# An antibody Fv against an ArsR family regulator

The binder covers a mixed surface of helix, loop and strand on an ArsR family transcriptional regulator from Chloroflexota. All structures and binding outcomes here are computed by a model, and none is measured at the bench.

Target: MTTNEEKKKRTEMLVEMRKERRETVQRAQELLKAQQSARKALERALTGGPHSVPQLAQAVNMPAHEALWHIAAMKKYGIVAEAGTDESGDYYLYRLVKEA

Starting design: VH: EVQLVQSGAEVKKPGESLKISCKGSGYSLTYYWTGWVRQMPGEGLEWLGIIDAEDGETKYSPSFQGQVTISVDKSINTAYLHWSSLKASDTAMYFCARQVSILFLNGGNTYVFDPWGQGTLVTVSS VL: EIQMTQSPSTLSASVGDRVTITCRASQSIGKSLAWYQQKPGKAPKLLIYKASTLKSGVPSRFSASGSGTEFTLTISGLQPDDFATYYCQQGLTTPWAFGQGTKVEIK

The predicted pose of the binder on its target:
Amino acid sequence: MTTNEEKKKRTEMLVEMRKERRETVQRAQELLKAQQSARKALERALTGGPHSVPQLAQAVNMPAHEALWHIAAMKKYGIVAEAGTDESGDYYLYRLVKEA
Amino acid sequence: EVQLVQSGAEVKKPGESLKISCKGSGYSLTYYWTGWVRQMPGEGLEWLGIIDAEDGETKYSPSFQGQVTISVDKSINTAYLHWSSLKASDTAMYFCARQVSILFLNGGNTYVFDPWGQGTLVTVSS
Amino acid sequence: EIQMTQSPSTLSASVGDRVTITCRASQSIGKSLAWYQQKPGKAPKLLIYKASTLKSGVPSRFSASGSGTEFTLTISGLQPDDFATYYCQQGLTTPWAFGQGTKVEIK
């Protein structure tokens, strides 16, 4: 193996490593954007008043467990609060916190 | 269980002030906007305005802007409709009602009133 | 502002009749329409929301349809309990607006 062949092989390895790093960063950025978009959609649905997690999940076309996870996080950060139960008593309602 | 209970009928003279009440039961008024609706004798329903009990923000019908004041005391879960100087033309039935958001499957909202208070008859005559 | 116009203003009918009430919006409101029933001396009661969805506990003889600017409420097989005044309400944007009402009377 010549010195020129060794340099070429090393250059190709470095190019591949940089490509993998860019792809990893890009996937992380896409995941974060999807989470932010999901929470914005839930906030928009709550702008008019309180709703249950099943109602929110259906309105934003999201699995109920995913909607619950976002609502729980939003509650932890004070973005939403519980607002009683639905008419049947089966589900909690959540409202946007209108804060100063 | 969820109810709005209004204060009793009032008989007043022109120029007098009046404040009628709407007490929430079975829920906190801070969860929803509360609206007021007028019904003149033998006439239809007229929306007066709504209030957000959380911060006191109000929206009035342009037809009633400056004629009445909507307020809330969230410590006693009660909304109010207030006239500083009554006119004979204020004679009507007044309802409070809870504004409720309804979601569409596509993510939009529509708004309805449910439940309603039983009404307060206000009679203004000389 | 969105104006709501109902027709007819008064409707005479007998028990068992099929009655239809029409509501028109001055601009498109999609399906943002509610129907209320009011009996004399009583508060209005929500019957239908989203133009066609019956509220829980409302008898199945009530139905409604429409989208955009034209909406109908239909009572199939009118009962004594149904003699009342009916109001439509646009629920899209403030200022909120009701139709002027349709009184359903005994013939």
């Amino acid at each position: 193996m010549t010195t020129n062949e060794e340099k070429k092989k090393r250059t190709e390895m470095l190019v591949e490593m940089r490509k993998e790093r860019r792809e990893t960063v890009q996937r992380a950025q896409e995941l974060l954007k999807a989470q932010q978009s999901a929470r914005k959609a839930l906030e928009r649905a709550l702008t008019g008043g309180p709703h249950s997690v099943p109602q929110l999940a259906q309105a934003v076309n999201m699995p109920a467990h995913e909607a619950l996870w976002h609502i729980a996080a939003m509650k932890k950060y004070g973005i939403v609060a519980e607002a009683g139960t639905d008419e049947s008593g089966d589900y909690y309602l959540y409202r946007l916190v209108k804060e100063a | 269980e969820v109810q709005l209970v209004q204060s009793g009928a009032e008989v007043k003279k022109p120029g007098e002030s009046l404040k009628i009440s709407c007490k929430g039961s079975g829920y906190s008024l801070t969860y929803y906007w509360t609206g007021w609706v007028r019904q003149m004798p033998g006439e239809g329903l007229e929306w007066l305005g709504i209030i957000d009990a959380e911060d006191g923000e109000t929206k009035y019908s342009p037809s009633f802007q400056g004629q009445v004041t909507i307020s809330v005391d969230k410590s006693i879960n009660t909304a109010y409709l207030h006239w500083s100087s009554l006119k004979a033309s204020d004679t009507a039935m007044y309802f409070c009602a809870r504004q409720v958001s309804i979601l569409f499957l596509n993510g939009g909202n529509t708004y309805v009133f449910d439940p309603w208070g039983q009404g307060t008859l206000v009679t203004v005559s000389s | 502002e969105i104006q709501m116009t109902q027709s007819p203003s008064t409707l005479s009918a007998s028990v068992g009749d099929r009655v239809t009430i029409t509501c028109r919006a001055s601009q498109s409101i999609g399906k943002s329409l509610a129907w209320y029933q009011q009996k004399p001396g009583k508060a209005p009661k929500l019957l239908i929301y989203k133009a066609s969805t019956l509220k829980s506990g409302v008898p199945s003889r009530f139905s409604a349809s429409g989208s955009g600017t034209e909406f109908t409420l239909t009572i199939s097989g009118l009962q004594p309990d149904d003699f009342a005044t009916y109001y439509c309400q646009q629920g899209l944007t403030t200022p909120w607006a009701f139709g002027q009402g349709t009184k359903v009377e005994i013939k």

Numbering runs sequentially along each chain. Binder residues and mutations are labelled VH or VL, and all others belong to the target.

At the start, CDR-H3 lies against the helix carrying A45, the G48 to H51 loop and the helix carrying Q55 to A59. CDR-H1 rests on P50 and strand residues A83 and R95, while acidic CDR-H2 residues pair with R95 and K98. Each variant is built on, and compared with, the best design so far.

## Variant 1

Q: Is the target predicted to be bound less tightly after VH S101A/L105M/N106T/G107N?

A: Yes, much less tightly. Alanine lacks the hydroxyl of VH S101, which hydrogen-bonds to H51. The other mutations alter the loop tip beside Q58 and A59. No reliable complex emerges, so the cause is uncertain.

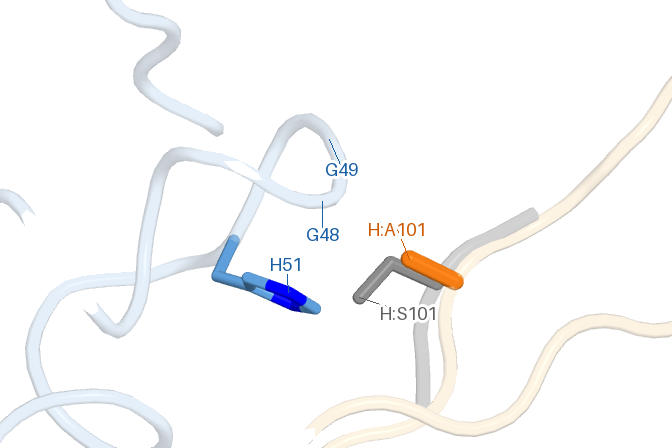
VH S101A near target G48, G49 and H51, with the old side chain gray, the new one orange and target residues blue, as in all close-ups. These views use one predicted model apiece and draw its polar contacts as dashes; the description keeps to bonds found in a majority of the models.

## Variant 2

Q: Would VH T30I/D55E/S101R/F104Y disrupt modelled binding?

A: Yes, severely, leaving no dependable pose. VH D55E keeps the charge that pairs with K98, and VH T30 and F104 only graze the target. Arginine may be too large for the place VH S101 occupies against G48 and H51.

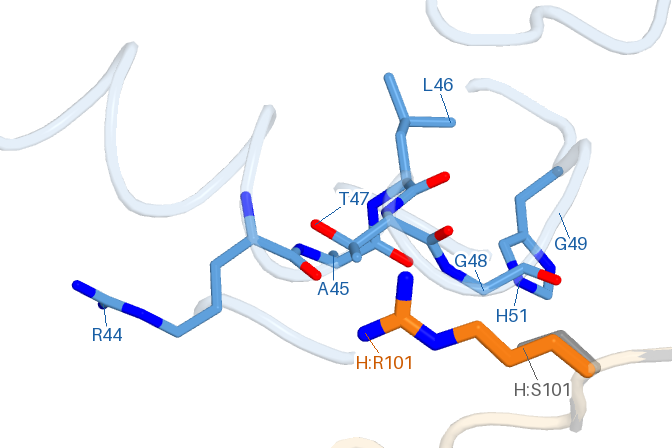
VH S101R laid onto the earlier design's pose, beside target R44 to G49 and H51.

## Variant 3

Q: Does VH Y31M/D52Q/S101A/L103I do anything to predicted binding?

A: Yes, it weakens it greatly, and placement becomes uncertain. VH loses the ring resting on A83 and R95, a charge paired with K98 and the hydroxyl facing H51. Isoleucine also reshapes VH L103, which nestles among A45, H51, Q55, L56 and A59.

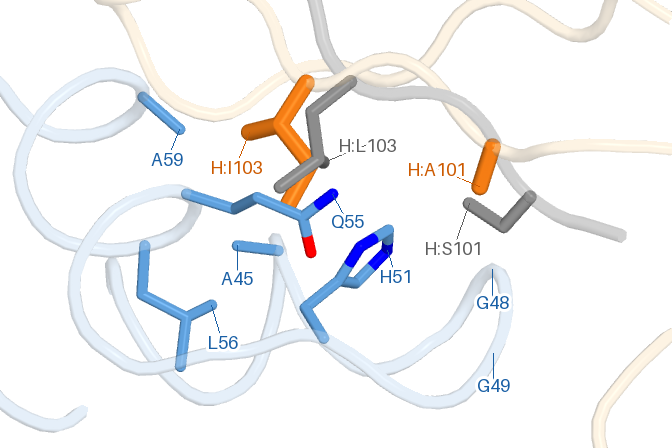
VH L103I and S101A with target A45, G48, H51, Q55, L56 and A59.

## Variant 4

Q: Is VH S28R/L29I/E57D/Y111F a favourable change in the model?

A: No, unfavourable. The shorter VH D57 loses the salt bridge to K98, and VH E54 loses its hydrogen bond to that residue's backbone. VH F111 still rests on G48, and VH 28 and 29 make no lasting contact before or after.

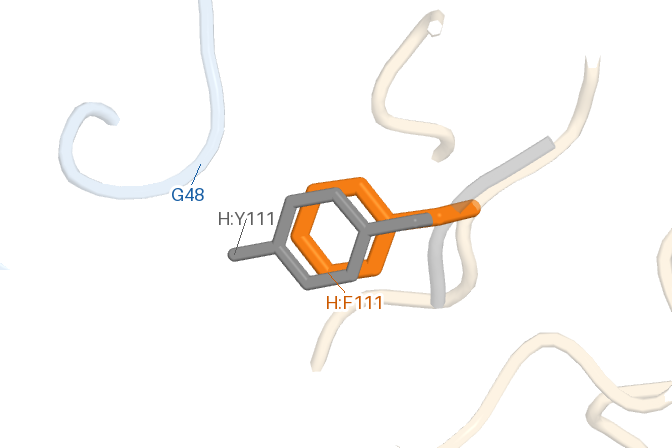
VH Y111F beside target G48.

## Variant 5

Q: Is VH Y31E/D52S expected to make the binder stickier?

A: No, far less sticky, with no trustworthy pose. Glutamate might seem a good partner for R95, but it lacks the flat face that VH Y31 lays on A83 and R95. Serine meanwhile cannot keep the VH D52 salt bridge to K98. Either loss could matter.

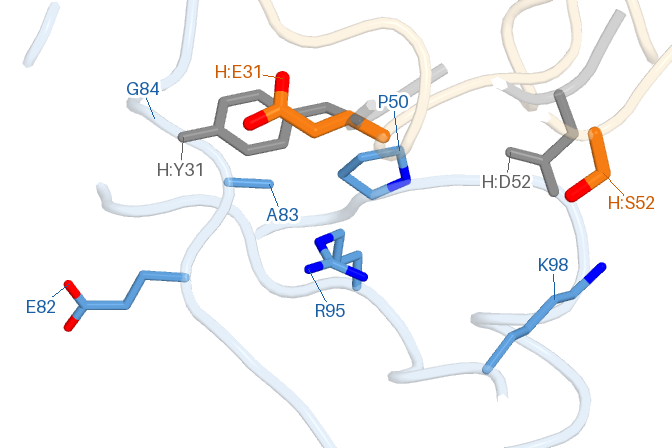
VH Y31E and D52S with target A83, R95 and K98.

## Variant 6

Q: Will the modelled grip on the target loosen after VH T30R/L105I?

A: Yes, it loosens. VH I105 lies against Q58 as leucine did. VH T30 only brushed R95, whereas arginine brings a positive charge close to it, suggesting repulsion. The hydrogen bond from VH E54 to the K98 backbone also disappears.

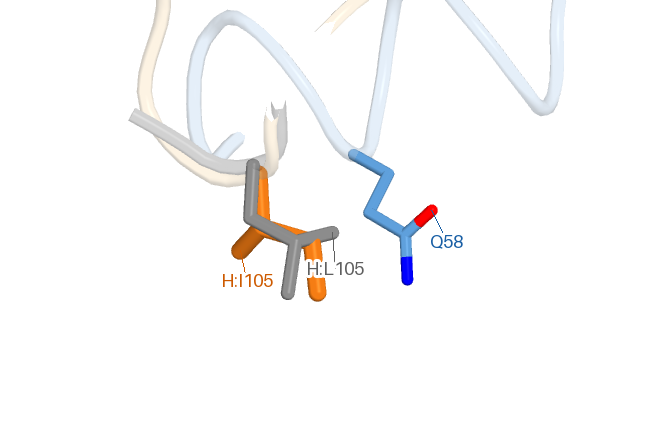
VH L105I beside target Q58.

## Variant 7

Q: Would VH L103F/F104M be expected to disrupt binding?

A: Yes, badly, and the complex cannot be modelled with confidence. VH F104 only skims A59, while VH L103 sits between the helices and H51. A rigid ring probably fits that hollow poorly, though the two mutations are not separated.

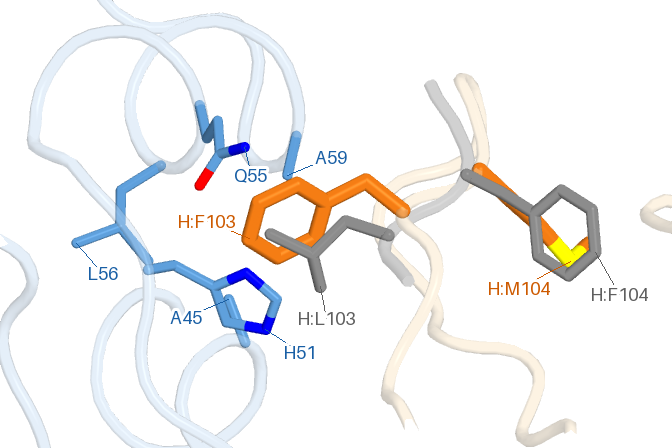
VH L103F and F104M with target A45, H51, Q55, L56 and A59.

## Variant 8

Q: Does VH D55S/L105P affect computed binding at all?

A: Yes, it strengthens it, and this becomes the best design so far. VH S55 gives up the salt bridge to K98, as does the unchanged VH E57. VH P105 merely grazes Q58, where leucine packed. These losses do not explain the gain, although proline may restrain the loop in a useful shape.

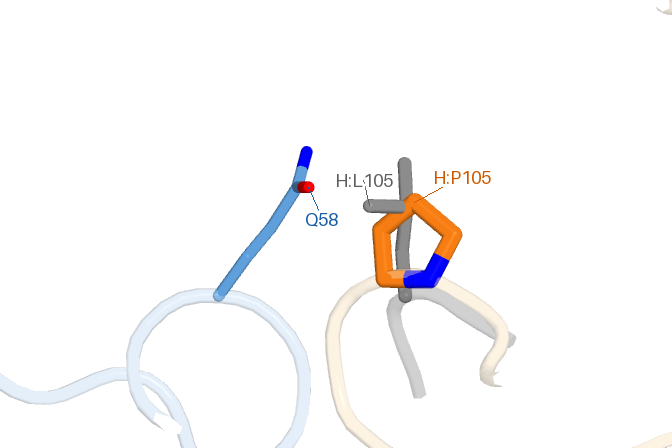
VH L105P beside target Q58.

## Variant 9

Q: Do the predictions favour VH W33D/P105N/N106F with VL K55H?

A: No, this is strongly unfavourable and yields no settled pose. VH W33 and VL K55 had only slight contact with K98 and E87, respectively. The backbone of VH N106 hydrogen-bonds to those of Q58 and A59, and changing it together with the proline may disturb that pairing.

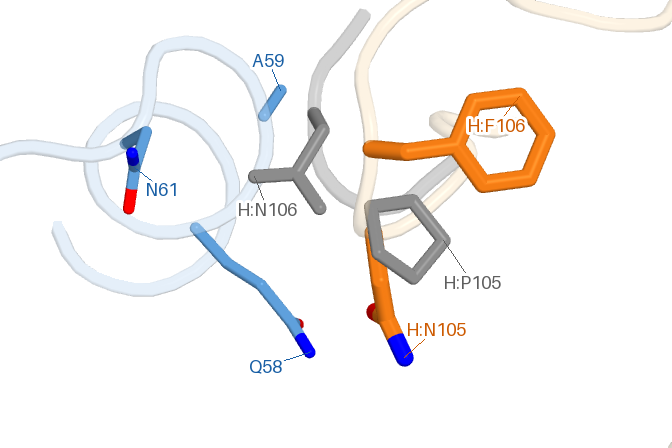
VH N106F and P105N laid onto the earlier design's pose, near target Q58, A59 and N61.

## Variant 10

Q: Is VH Y31H/W33E likely to make the modelled binder stickier?

A: No, much less sticky, and the binder shifts position. The smaller ring of VH H31 keeps A83 but loses R95. VH E33 gains no salt bridge to K98, which tryptophan had brushed. Aromatic bulk may help seat CDR-H1.

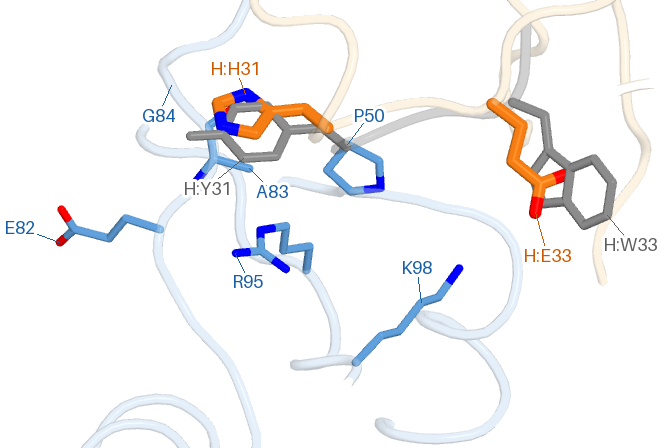
VH Y31H and W33E with target A83, R95 and K98.

## Variant 11

Q: Is binding predicted to be less tight after VH Y31W/S101G/I102Y/N106Y?

A: Yes, less tight. VH W31 adds G84 to its contacts with A83 and R95, and VH N109 now reaches A45, G48 and H51. VH 102 still only grazes H51. However, VH G101 loses the hydrogen bond to H51, and VH Y106 leans on N61 while losing the backbone bond to Q58. The losses may outweigh the additions.

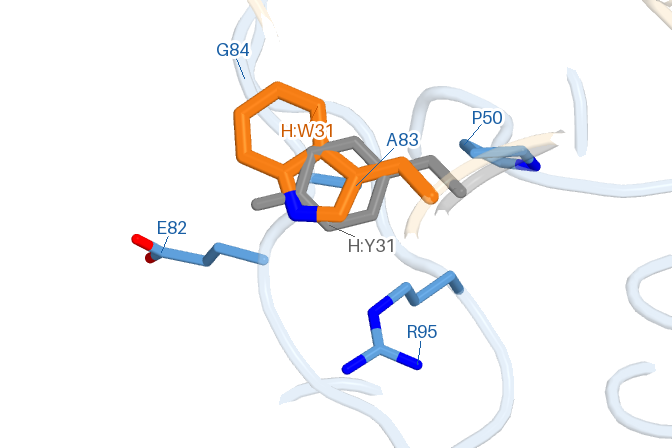
VH Y31W with target A83, G84 and R95.

## Variant 12

Q: Would VH Y31W/E54D/P105A/N106G disrupt predicted binding?

A: No, it enhances binding and becomes the best design so far. The broad ring of VH W31 covers G84 as well as A83 and R95. VH A105 restores packing against Q58, and VH G106 keeps both backbone bonds to Q58 and A59. The shorter VH D54 loses the R95 salt bridge and scarcely reaches K98. Closer fit may compensate, but no single mutation can take the credit.

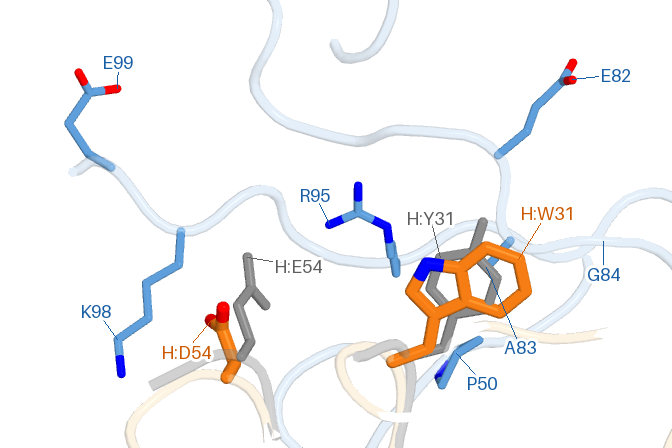
VH Y31W and E54D with target A83, G84, R95 and K98.

## Variant 13

Q: Does VH W31Y/A105T/N109H with VL K55H alter modelled binding?

A: Yes, it weakens it. VH T105 hydrogen-bonds to Q58, and VH H109 to the A45 backbone. But VH Y31 gives up G84, VH G106 loses its bond to Q58, and VL H55 drops the salt bridge that lysine now makes with E87. Easing a like-charge approach between VH D114 and E87 apparently does not compensate.

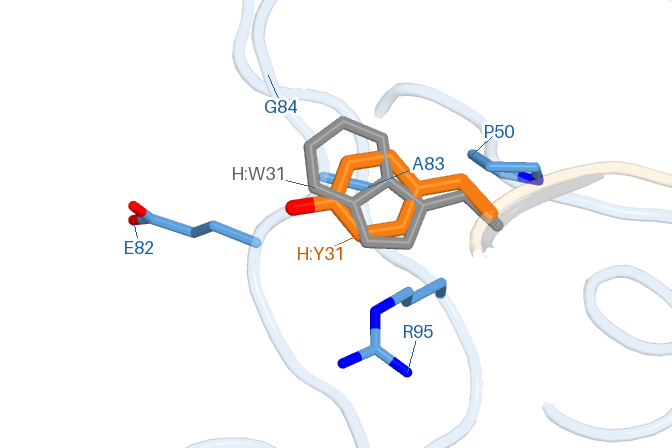
VH W31Y with target A83, G84 and R95.

## Variant 14

Q: Is VH Y32W/D54V/S101G/G107D predicted to be favourable?

A: No, very unfavourable. VH W32 adds L93 to its P50 contact, VH V54 packs against K98, and VH D107 forms a salt bridge with R44. Yet VH 107 loses its backbone bond to A59, and VH 105 and 106 lose their hold on Q58. VH G101 trades the H51 bond for a backbone bond to G48. The new contacts seem to cost the loop its original seat.

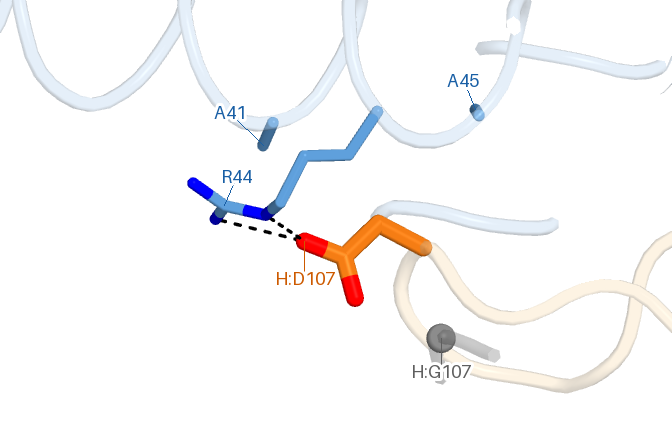
VH G107D with target A41, R44 and A45, the old binder laid onto the new pose.

## Variant 15

Q: Should VH L103V/G107N/Y111F/D114A make the binder stickier in the model?

A: No, far less sticky. The shorter VH V103 keeps H51 and A59 but loses A45, Q55 and L56, probably underfilling the hollow. VH N107 keeps the A59 bond and touches R44, while VH 105 and 106 slip from Q58. VH F111 stays on G48, and removing the VH D114 charge near E87 brings no rescue.

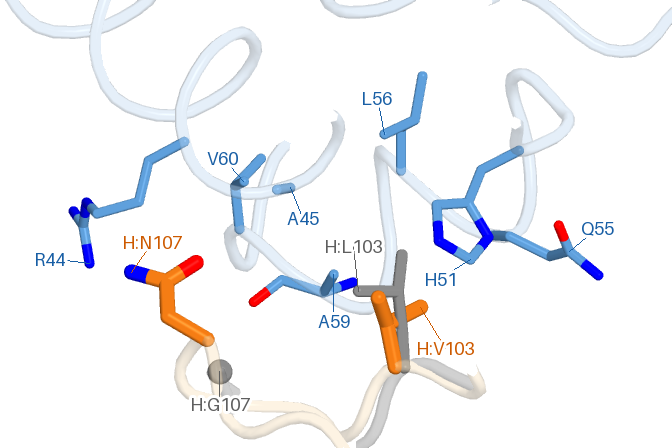
VH L103V and G107N with target R44, A45, H51, Q55, L56 and A59.

## Variant 16

Q: Will computed binding be less tight after VH S101T/L103S/G106L with VL K55N?

A: Yes, far less tight, with no credible pose. Small, polar serine is a poor substitute for the packed VH L103. VH 101 and 106 gain bulk where they approach H51 and Q58 closely, and VL 55 loses the charge that pairs with E87. Any of these could contribute.

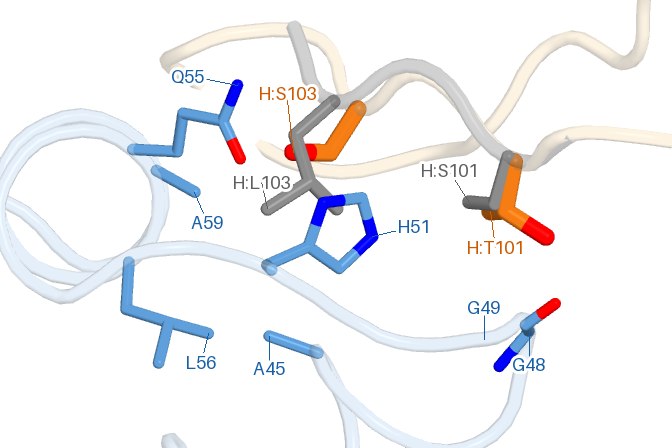
VH L103S and S101T laid onto the earlier design's pose, with target A45, G48, H51, L56 and A59.

## Variant 17

Q: Would VH S101Y/F104Y/G106M/G107W disrupt binding in the prediction?

A: Yes, severely, and the binder finds no clear position. VH 104 only skims A59, but the other mutations put large side chains where serine and glycines hydrogen-bond to H51, Q58 and A59. Crowding or lost backbone freedom is plausible.

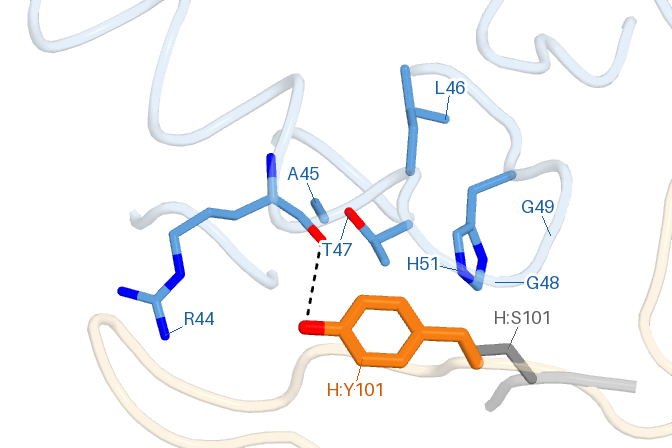
VH S101Y beside target R44 to G49 and H51.

## Variant 18

Q: Does VH L103F/Y111L make any difference to predicted binding?

A: Yes, it weakens it sharply, leaving the pose unresolved. Leucine removes the VH 111 ring that lies on G48. Phenylalanine at VH 103 fares as poorly as in variant 7 with a different partner mutation, strengthening the suspicion that it does not fit.

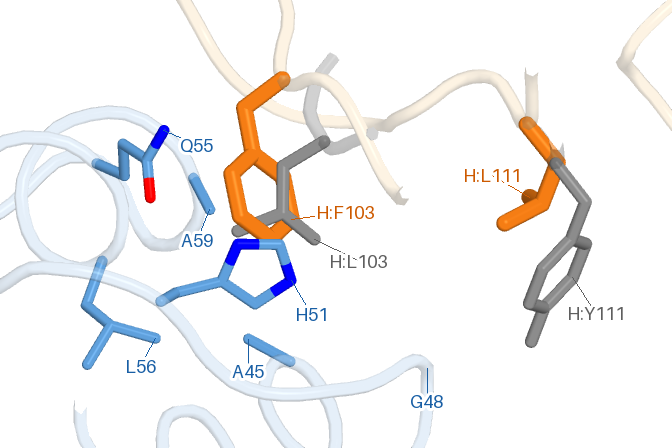
VH L103F and Y111L with target A45, G48, H51, Q55, L56 and A59.

## The overall best design

Variant 12 is the overall best, carrying VH Y31W/E54D/D55S/L105A/N106G relative to the start. It is predicted to bind better than the starting design, and its interface is modelled with confidence.

Final design: VH: EVQLVQSGAEVKKPGESLKISCKGSGYSLTWYWTGWVRQMPGEGLEWLGIIDADSGETKYSPSFQGQVTISVDKSINTAYLHWSSLKASDTAMYFCARQVSILFAGGGNTYVFDPWGQGTLVTVSS VL: EIQMTQSPSTLSASVGDRVTITCRASQSIGKSLAWYQQKPGKAPKLLIYKASTLKSGVPSRFSASGSGTEFTLTISGLQPDDFATYYCQQGLTTPWAFGQGTKVEIK

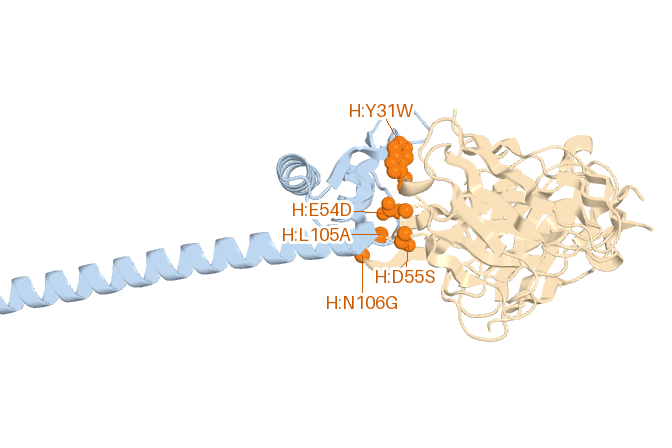
The whole final complex, with the target pale blue, the binder pale orange and side chains that differ from the start as orange spheres.

## What this target wants

Because mutations always come in groups, these preferences are inferences. The predictions favour leucine at VH 103, in the hollow formed by A45, H51, Q55, L56 and A59, and serine at VH 101, against G48 and bonded to H51. Every variant replacing either fares worse.

They also favour a compact loop tip, with VH A105 against Q58 and glycines at VH 106 and 107 pairing with the target backbone at Q58 and A59. Aromatic rings suit the flanks: VH W31 over A83, G84 and R95, VH Y32 on P50 and VH Y111 on G48. VL K55 supplies a salt bridge to E87, whereas the best design does without the original CDR-H2 salt bridges.

The predictions argue against resizing VH 103, adding bulk at VH 101, 106 or 107, placing positive charge beside R95, and gaining outlying contacts at the expense of the loop's hold on H51, Q58 and A59.